Side-chain swaps in an antibody Fv against an SprT-like protein

The target is an SprT-like domain-containing protein from a marine sediment metagenome.

Target sequence: MKLTKEQKWLRTIRWLRRNFPSNLPTRIRSERMKDCGDTTYFEKMENFRICIRKSQSLDSKLDTLLHEYAHYLTWFGAESEIKDHGSEWGITYAKIYRTFLEWDFGRSK

Starting Fv, numbered sequentially along each chain: VH: EVQLQESGAELMKPGASVKISCKATGYLFPFDYIEWIKQRPGHSLEWIGEINIAIGHTYYNEKVKGKVTFTADASSNTAYMQLSSLTSEDSAVYYCARDNDLDIYWGQGTTLTVSS VL: DIELTQSPATLSVTPGDSVSLSCRASQSVDSYLHWYQQKSHESPRLLIKYASSLESGIPSRFSGSGSGTDFTLSINSVETEDFGVYFCQQLDPLPQTFGGGTKLDIK

All structures and outcomes here are computed predictions, not experimental measurements.

Step 1. Heavy Tyr33→Trp, in CDR-H1, is predicted to improve engagement of the target. The tyrosine lies against target Arg18 and hydrogen-bonds to its backbone. Tryptophan keeps the packing but bonds to target Asn19 instead, suggesting that the indole suits both neighbours. Elsewhere, heavy Phe31 gains contact with target Glu102 and Trp103, and light Leu54 with target Met1, while heavy Asp101 stops packing against target Arg18. The swap is carried forward.

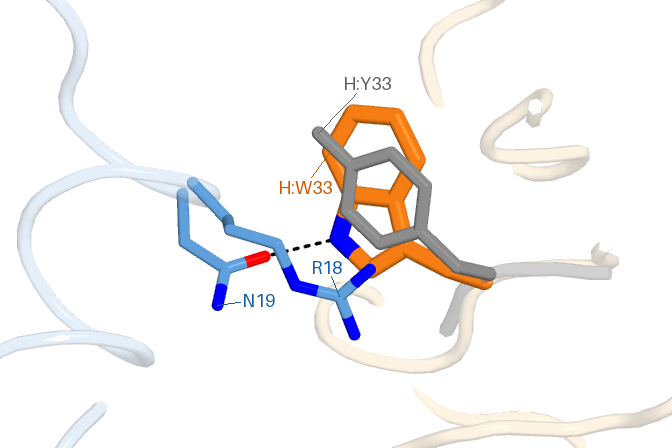
Heavy Tyr33→Trp beside target Arg18 and Asn19, with the old side chain gray, the new one orange and target residues blue. Dashes in these pictures mark polar contacts in a single prediction; the text counts only contacts that most of the models share.

Step 2. The binder bearing light Asp30→Trp, in CDR-L1, is expected to stick about as well as the running best. Aspartate only grazes target Leu10, whereas tryptophan rests against it and reaches target Arg29. The extra contact brings no evident benefit, so aspartate stays.

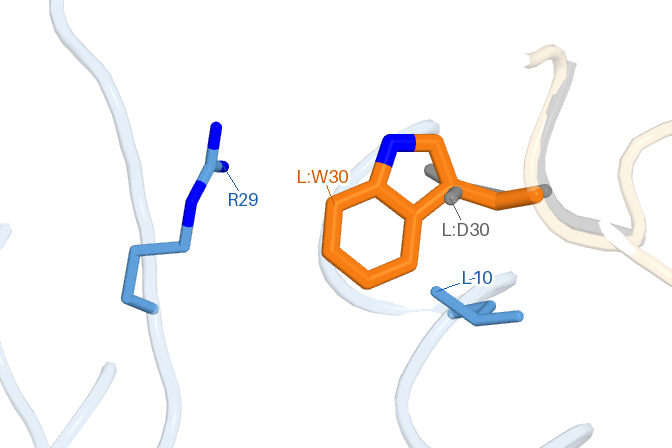
Light Asp30→Trp with target Leu10 and Arg29.

Step 3. With heavy Leu102→Tyr, in CDR-H3, the modelled complex seems about as tightly bound. The ring keeps leucine's contact with target Arg107 but trades target Arg11 and Trp103 for Met1 and Leu3. Heavy Asp101 loses its packing against target Arg14, and light Leu54 its backbone hydrogen bond with target Met1. Gains and losses apparently cancel, and leucine remains.

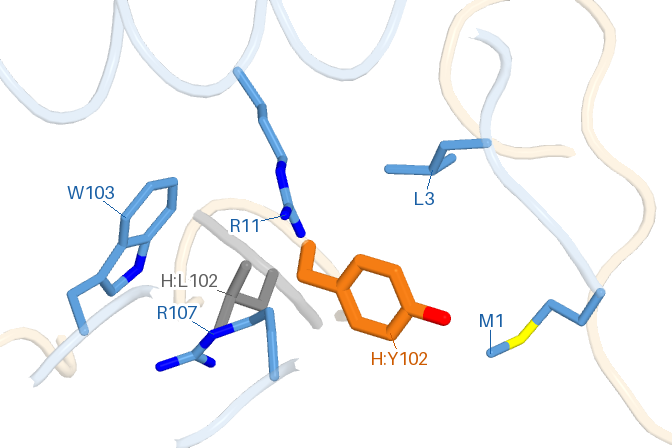
Heavy Leu102→Tyr with target Met1, Leu3, Arg11, Trp103 and Arg107.

Step 4. For the heavy Asp99→Trp variant, in CDR-H3, computed binding is weaker than that of the running best. Aspartate forms salt bridges with target Arg14 and Arg18, while the uncharged indole merely brushes Arg18. Heavy Glu35 also loses its bridge to that arginine. Bulk seems a poor substitute for charge here, and the swap is dropped.

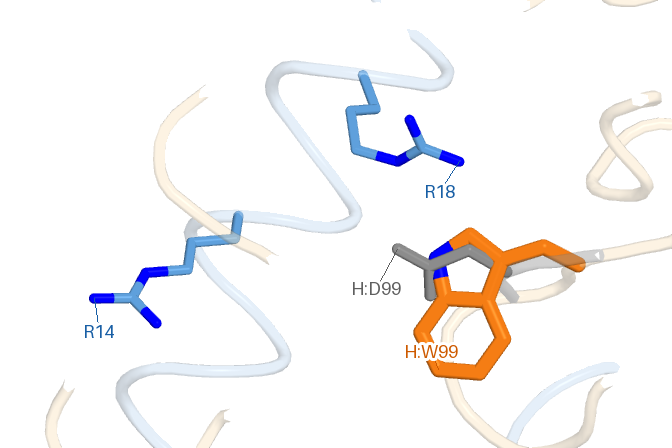
Heavy Asp99→Trp with target Arg14 and Arg18.

Step 5. Heavy Phe31→Gly in CDR-H1, together with heavy Asp101→Tyr in CDR-H3, is likely a setback. Glycine gives up most of phenylalanine's contact with target Trp15, Thr99, Glu102 and Trp103. Tyrosine packs broadly and takes over from heavy Trp33 in bonding to target Asn19, but forfeits aspartate's salt bridges to target Arg14 and Arg18. Heavy Glu35 loses its bridge too, though light Asp92 gains one to target Arg17. Either swap could be responsible, and neither is kept.

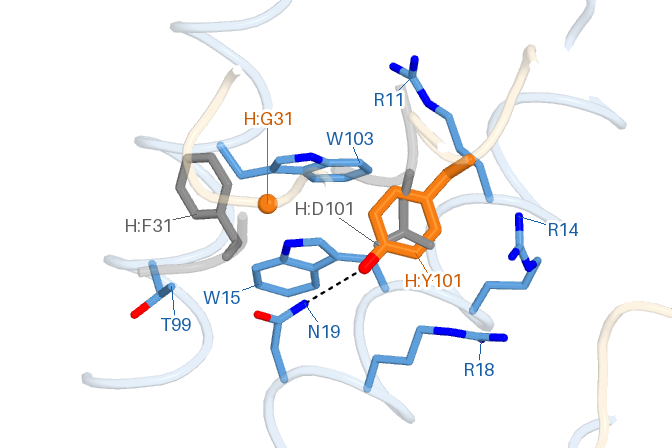
Heavy Asp101→Tyr and Phe31→Gly with target Arg11, Arg14, Trp15, Arg18, Asn19, Thr99 and Trp103.

Step 6. Predicted affinity after heavy Asn100→Leu in CDR-H3 and light Tyr50→Ser in CDR-L2 is greatly reduced. In the running best, the asparagine's backbone hydrogen-bonds to target Trp103, and the tyrosine lies against target Gln7 and Arg11. The variant cannot be placed reliably on the target, so its contacts are unknown. Losing the ring may matter, but the effects cannot be separated. Both swaps are discarded.

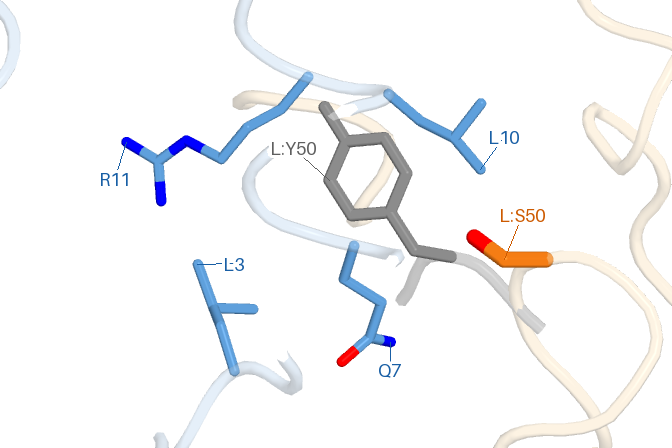
Light Tyr50→Ser with target Leu3, Gln7, Leu10 and Arg11.

Step 7. The predicted outcome of heavy Trp33→Asp is a large loss of engagement. The indole that covers target Arg18 and bonds to target Asn19 is gone, and no dependable binding geometry emerges. An acid near arginine sounds attractive, but heavy Glu35, Glu50, Asp99 and Asp101 already surround this one. A ring probably offers more than further negative charge, and tryptophan stays.

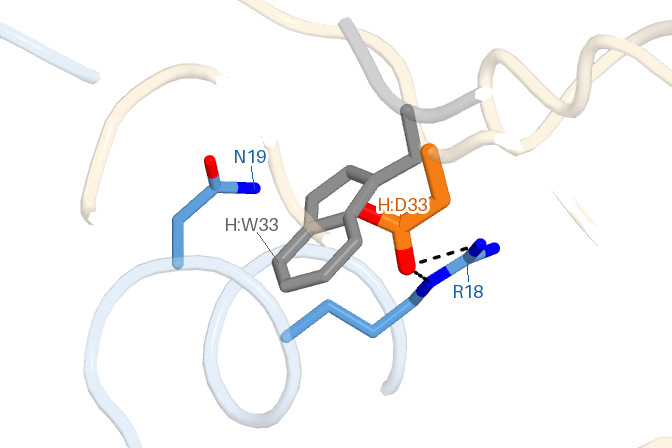
Heavy Trp33→Asp with target Arg18 and Asn19.

Step 8. The binder bearing heavy Glu50→Lys, in CDR-H2, is predicted to stick far worse than the running best. Glutamate forms a salt bridge with target Arg18. Where the variant sits is uncertain, but reversing the charge plausibly turns attraction into repulsion. Glutamate is retained.

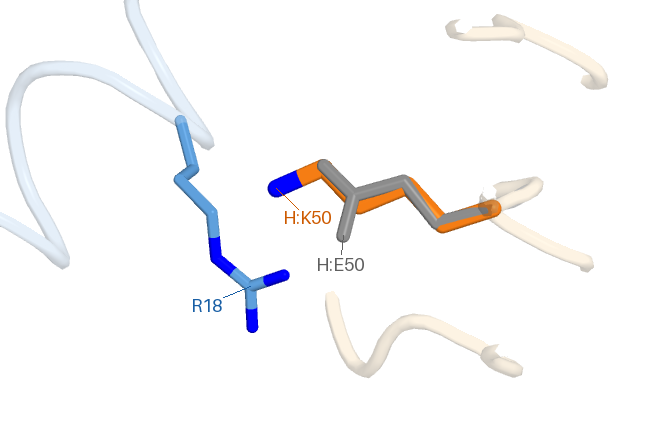
Heavy Glu50→Lys with target Arg18, the variant superimposed on the earlier design's pose.

Step 9. With light Asp30→Met, the computed complex seems about as tightly bound as before. Methionine settles against target Leu10, which aspartate hardly reaches. As with tryptophan, added hydrophobic contact at this CDR-L1 position appears to count for little. The running best is unchanged.

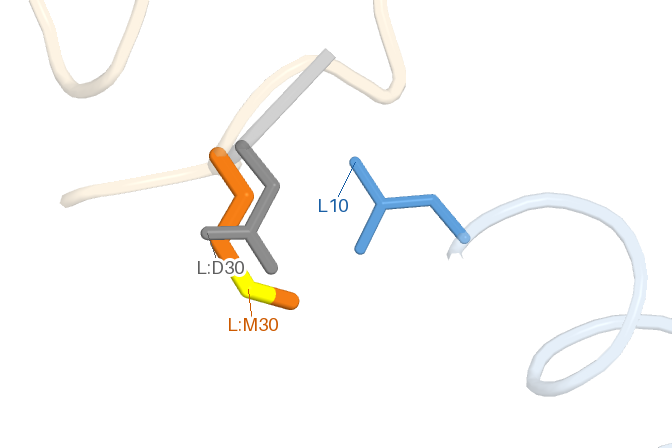
Light Asp30→Met with target Leu10.

Step 10. For the variant with light Ser31→Gly in CDR-L1 and light Ser53→Ala in CDR-L2, predicted binding is stronger than that of the running best. Light position 31 only skims target Leu10, before and after. Alanine keeps serine's packing against target Leu3 but loses a hydrogen bond to the backbone of target Met1. These contacts do not explain the gain, and neither swap can be credited alone. Both are carried forward.

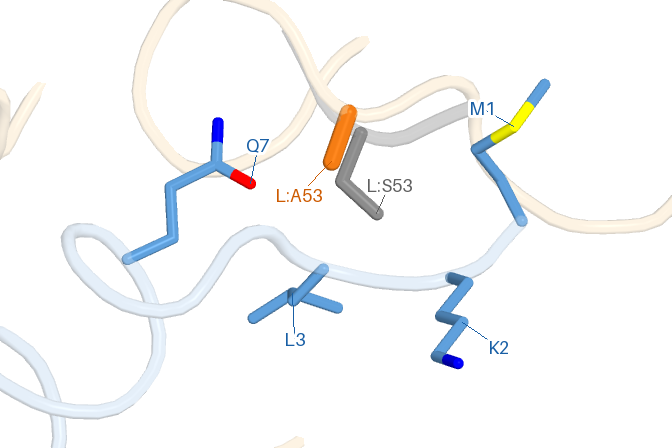
Light Ser53→Ala with target Met1, Lys2, Leu3 and Gln7.

Step 11. Heavy Tyr105→Ile in CDR-H3, paired with light Tyr50→Asn, is likely a major setback. Heavy position 105 makes no lasting target contact with either side chain. Asparagine preserves the backbone hydrogen bond and packing with target Gln7 but loses target Leu3 and Arg11. Together with step 6, this points to the light Tyr50 ring, though it is never changed alone. The pair is dropped.

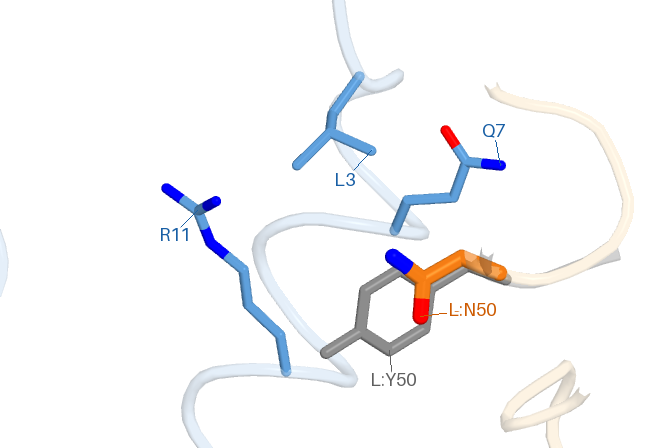
Light Tyr50→Asn with target Leu3, Gln7 and Arg11.

Step 12. Expected affinity after light Leu54→Ile in CDR-L2 and light Leu91→Ile in CDR-L3 is essentially unchanged. Light Ile91 still leans on target Arg14 and adds a backbone hydrogen bond to it. Meanwhile, light Ile54 draws away from target Met1, and light Ala53 loses target Leu3. The changes may offset each other, and both leucines stay.

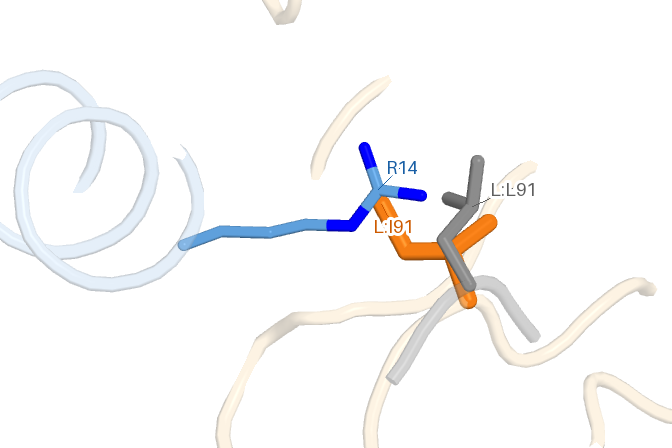
Light Leu91→Ile with target Arg14.

Step 13. The computed outcome of heavy Trp33→Ser with light Ser52→Gln, in CDR-L2, is a loss of engagement. Heavy Ser33 hydrogen-bonds to target Arg18 instead of covering it, and heavy Asn52 takes over the bond to target Asn19. Light Gln52 loses serine's hydrogen bond to target Gln7, and CDR-H3 loses some packing with target Arg11 and Trp103. The result fits a preference for a ring at heavy 33, although the light swap may contribute. Neither is kept.

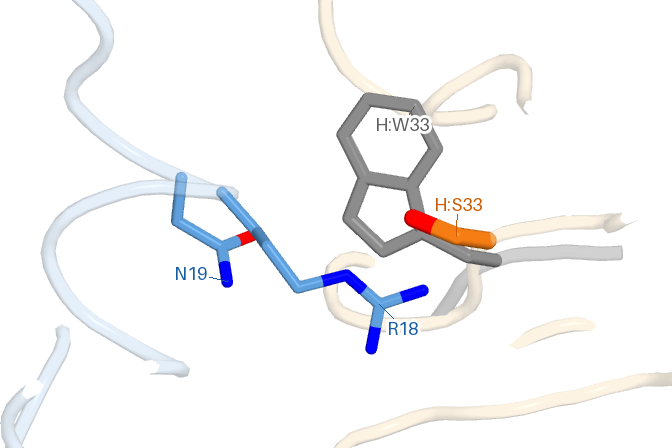
Heavy Trp33→Ser with target Arg18 and Asn19.

Step 14. The binder bearing heavy Phe31→Thr and light Leu54→Phe is modelled to stick about as well as the running best. Threonine keeps target Trp15 and exchanges target Glu102 and Trp103 for Asn19, while light Phe54 loses touch with target Met1. A new salt bridge from heavy Asp32 to target Arg107 may compensate. The running best stands.

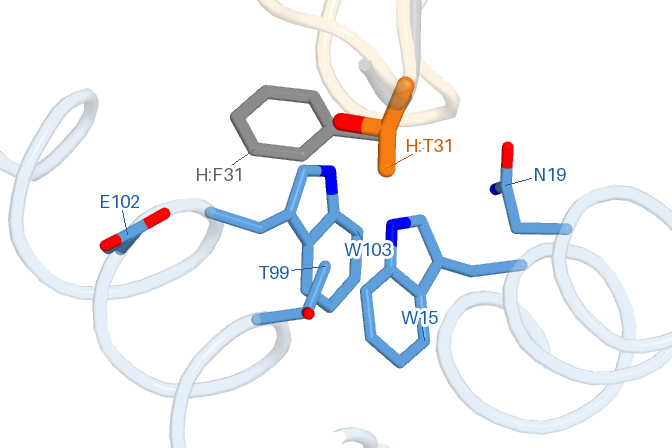
Heavy Phe31→Thr with target Trp15, Asn19, Thr99, Glu102 and Trp103.

Step 15. Heavy Ile55→Thr, in CDR-H2, is likely a wash. Neither side chain touches the target consistently, which is probably why the added polarity matters little. Isoleucine remains.

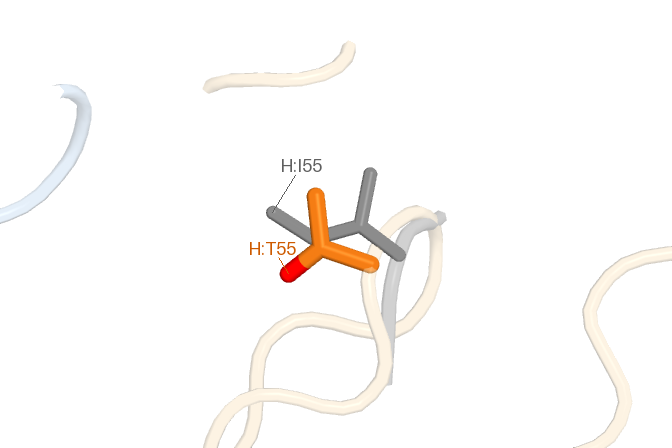
Heavy Ile55→Thr, with no target residue near enough to draw.

Step 16. For the heavy Asp101→Lys variant, predicted binding is weaker than that of the running best. Aspartate bridges target Arg14 and Arg18. Lysine instead hydrogen-bonds to the backbone of target Trp103 and Asp104, and through its own backbone to target Arg11, while heavy Trp33 loses its bond to target Asn19. As in step 5, new contacts apparently fail to replace the charge pairing. Aspartate stays.

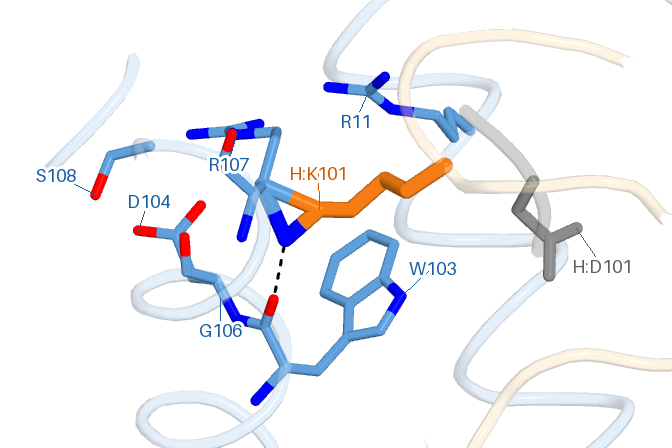
Heavy Asp101→Lys with target Arg11, Trp103, Asp104, Gly106, Arg107 and Ser108, the old binder superimposed on the new pose.

The best design overall comes from step 10 and carries heavy Tyr33→Trp, light Ser31→Gly and light Ser53→Ala. It is predicted to bind far better than the starting Fv, with moderate confidence in the modelled interface.

Final design: VH: EVQLQESGAELMKPGASVKISCKATGYLFPFDWIEWIKQRPGHSLEWIGEINIAIGHTYYNEKVKGKVTFTADASSNTAYMQLSSLTSEDSAVYYCARDNDLDIYWGQGTTLTVSS VL: DIELTQSPATLSVTPGDSVSLSCRASQSVDGYLHWYQQKSHESPRLLIKYASALESGIPSRFSGSGSGTDFTLSINSVETEDFGVYFCQQLDPLPQTFGGGTKLDIK

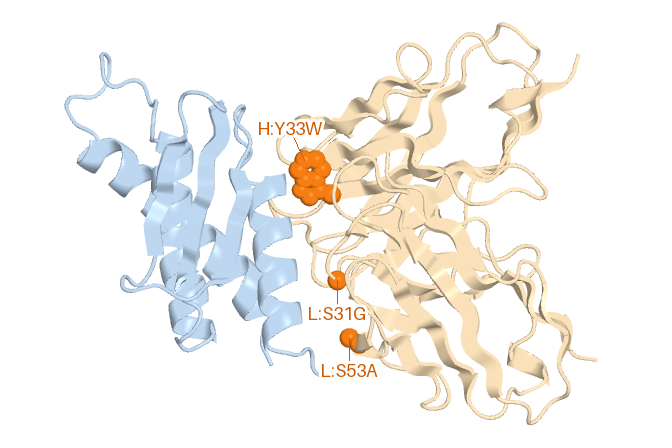
The whole final complex, with the target pale blue, the binder pale orange and side chains that differ from the start as orange spheres.

The predictions favor a binder that meets target Arg14 and Arg18 with acids. Heavy Glu50, Asp99 and Asp101 each fare worse when replaced alone, and heavy Glu35 joins the same network. Beside them, heavy 33 does best with an aromatic ring, especially tryptophan, which covers target Arg18 and bonds to target Asn19. On the light chain, paired swaps support tyrosine at 50, against target Leu3, Gln7 and Arg11, and the combination of small side chains Gly31 and Ala53.

Light 30, 54 and 91 and heavy 31, 55 and 102 tolerate some change without a predicted gain, so extra contact alone is a poor guide. What the predictions disfavor is positive charge or a bulky neutral residue in place of the arginine-facing acids, and a small polar residue in place of the ring at heavy 33 or, probably, light 50.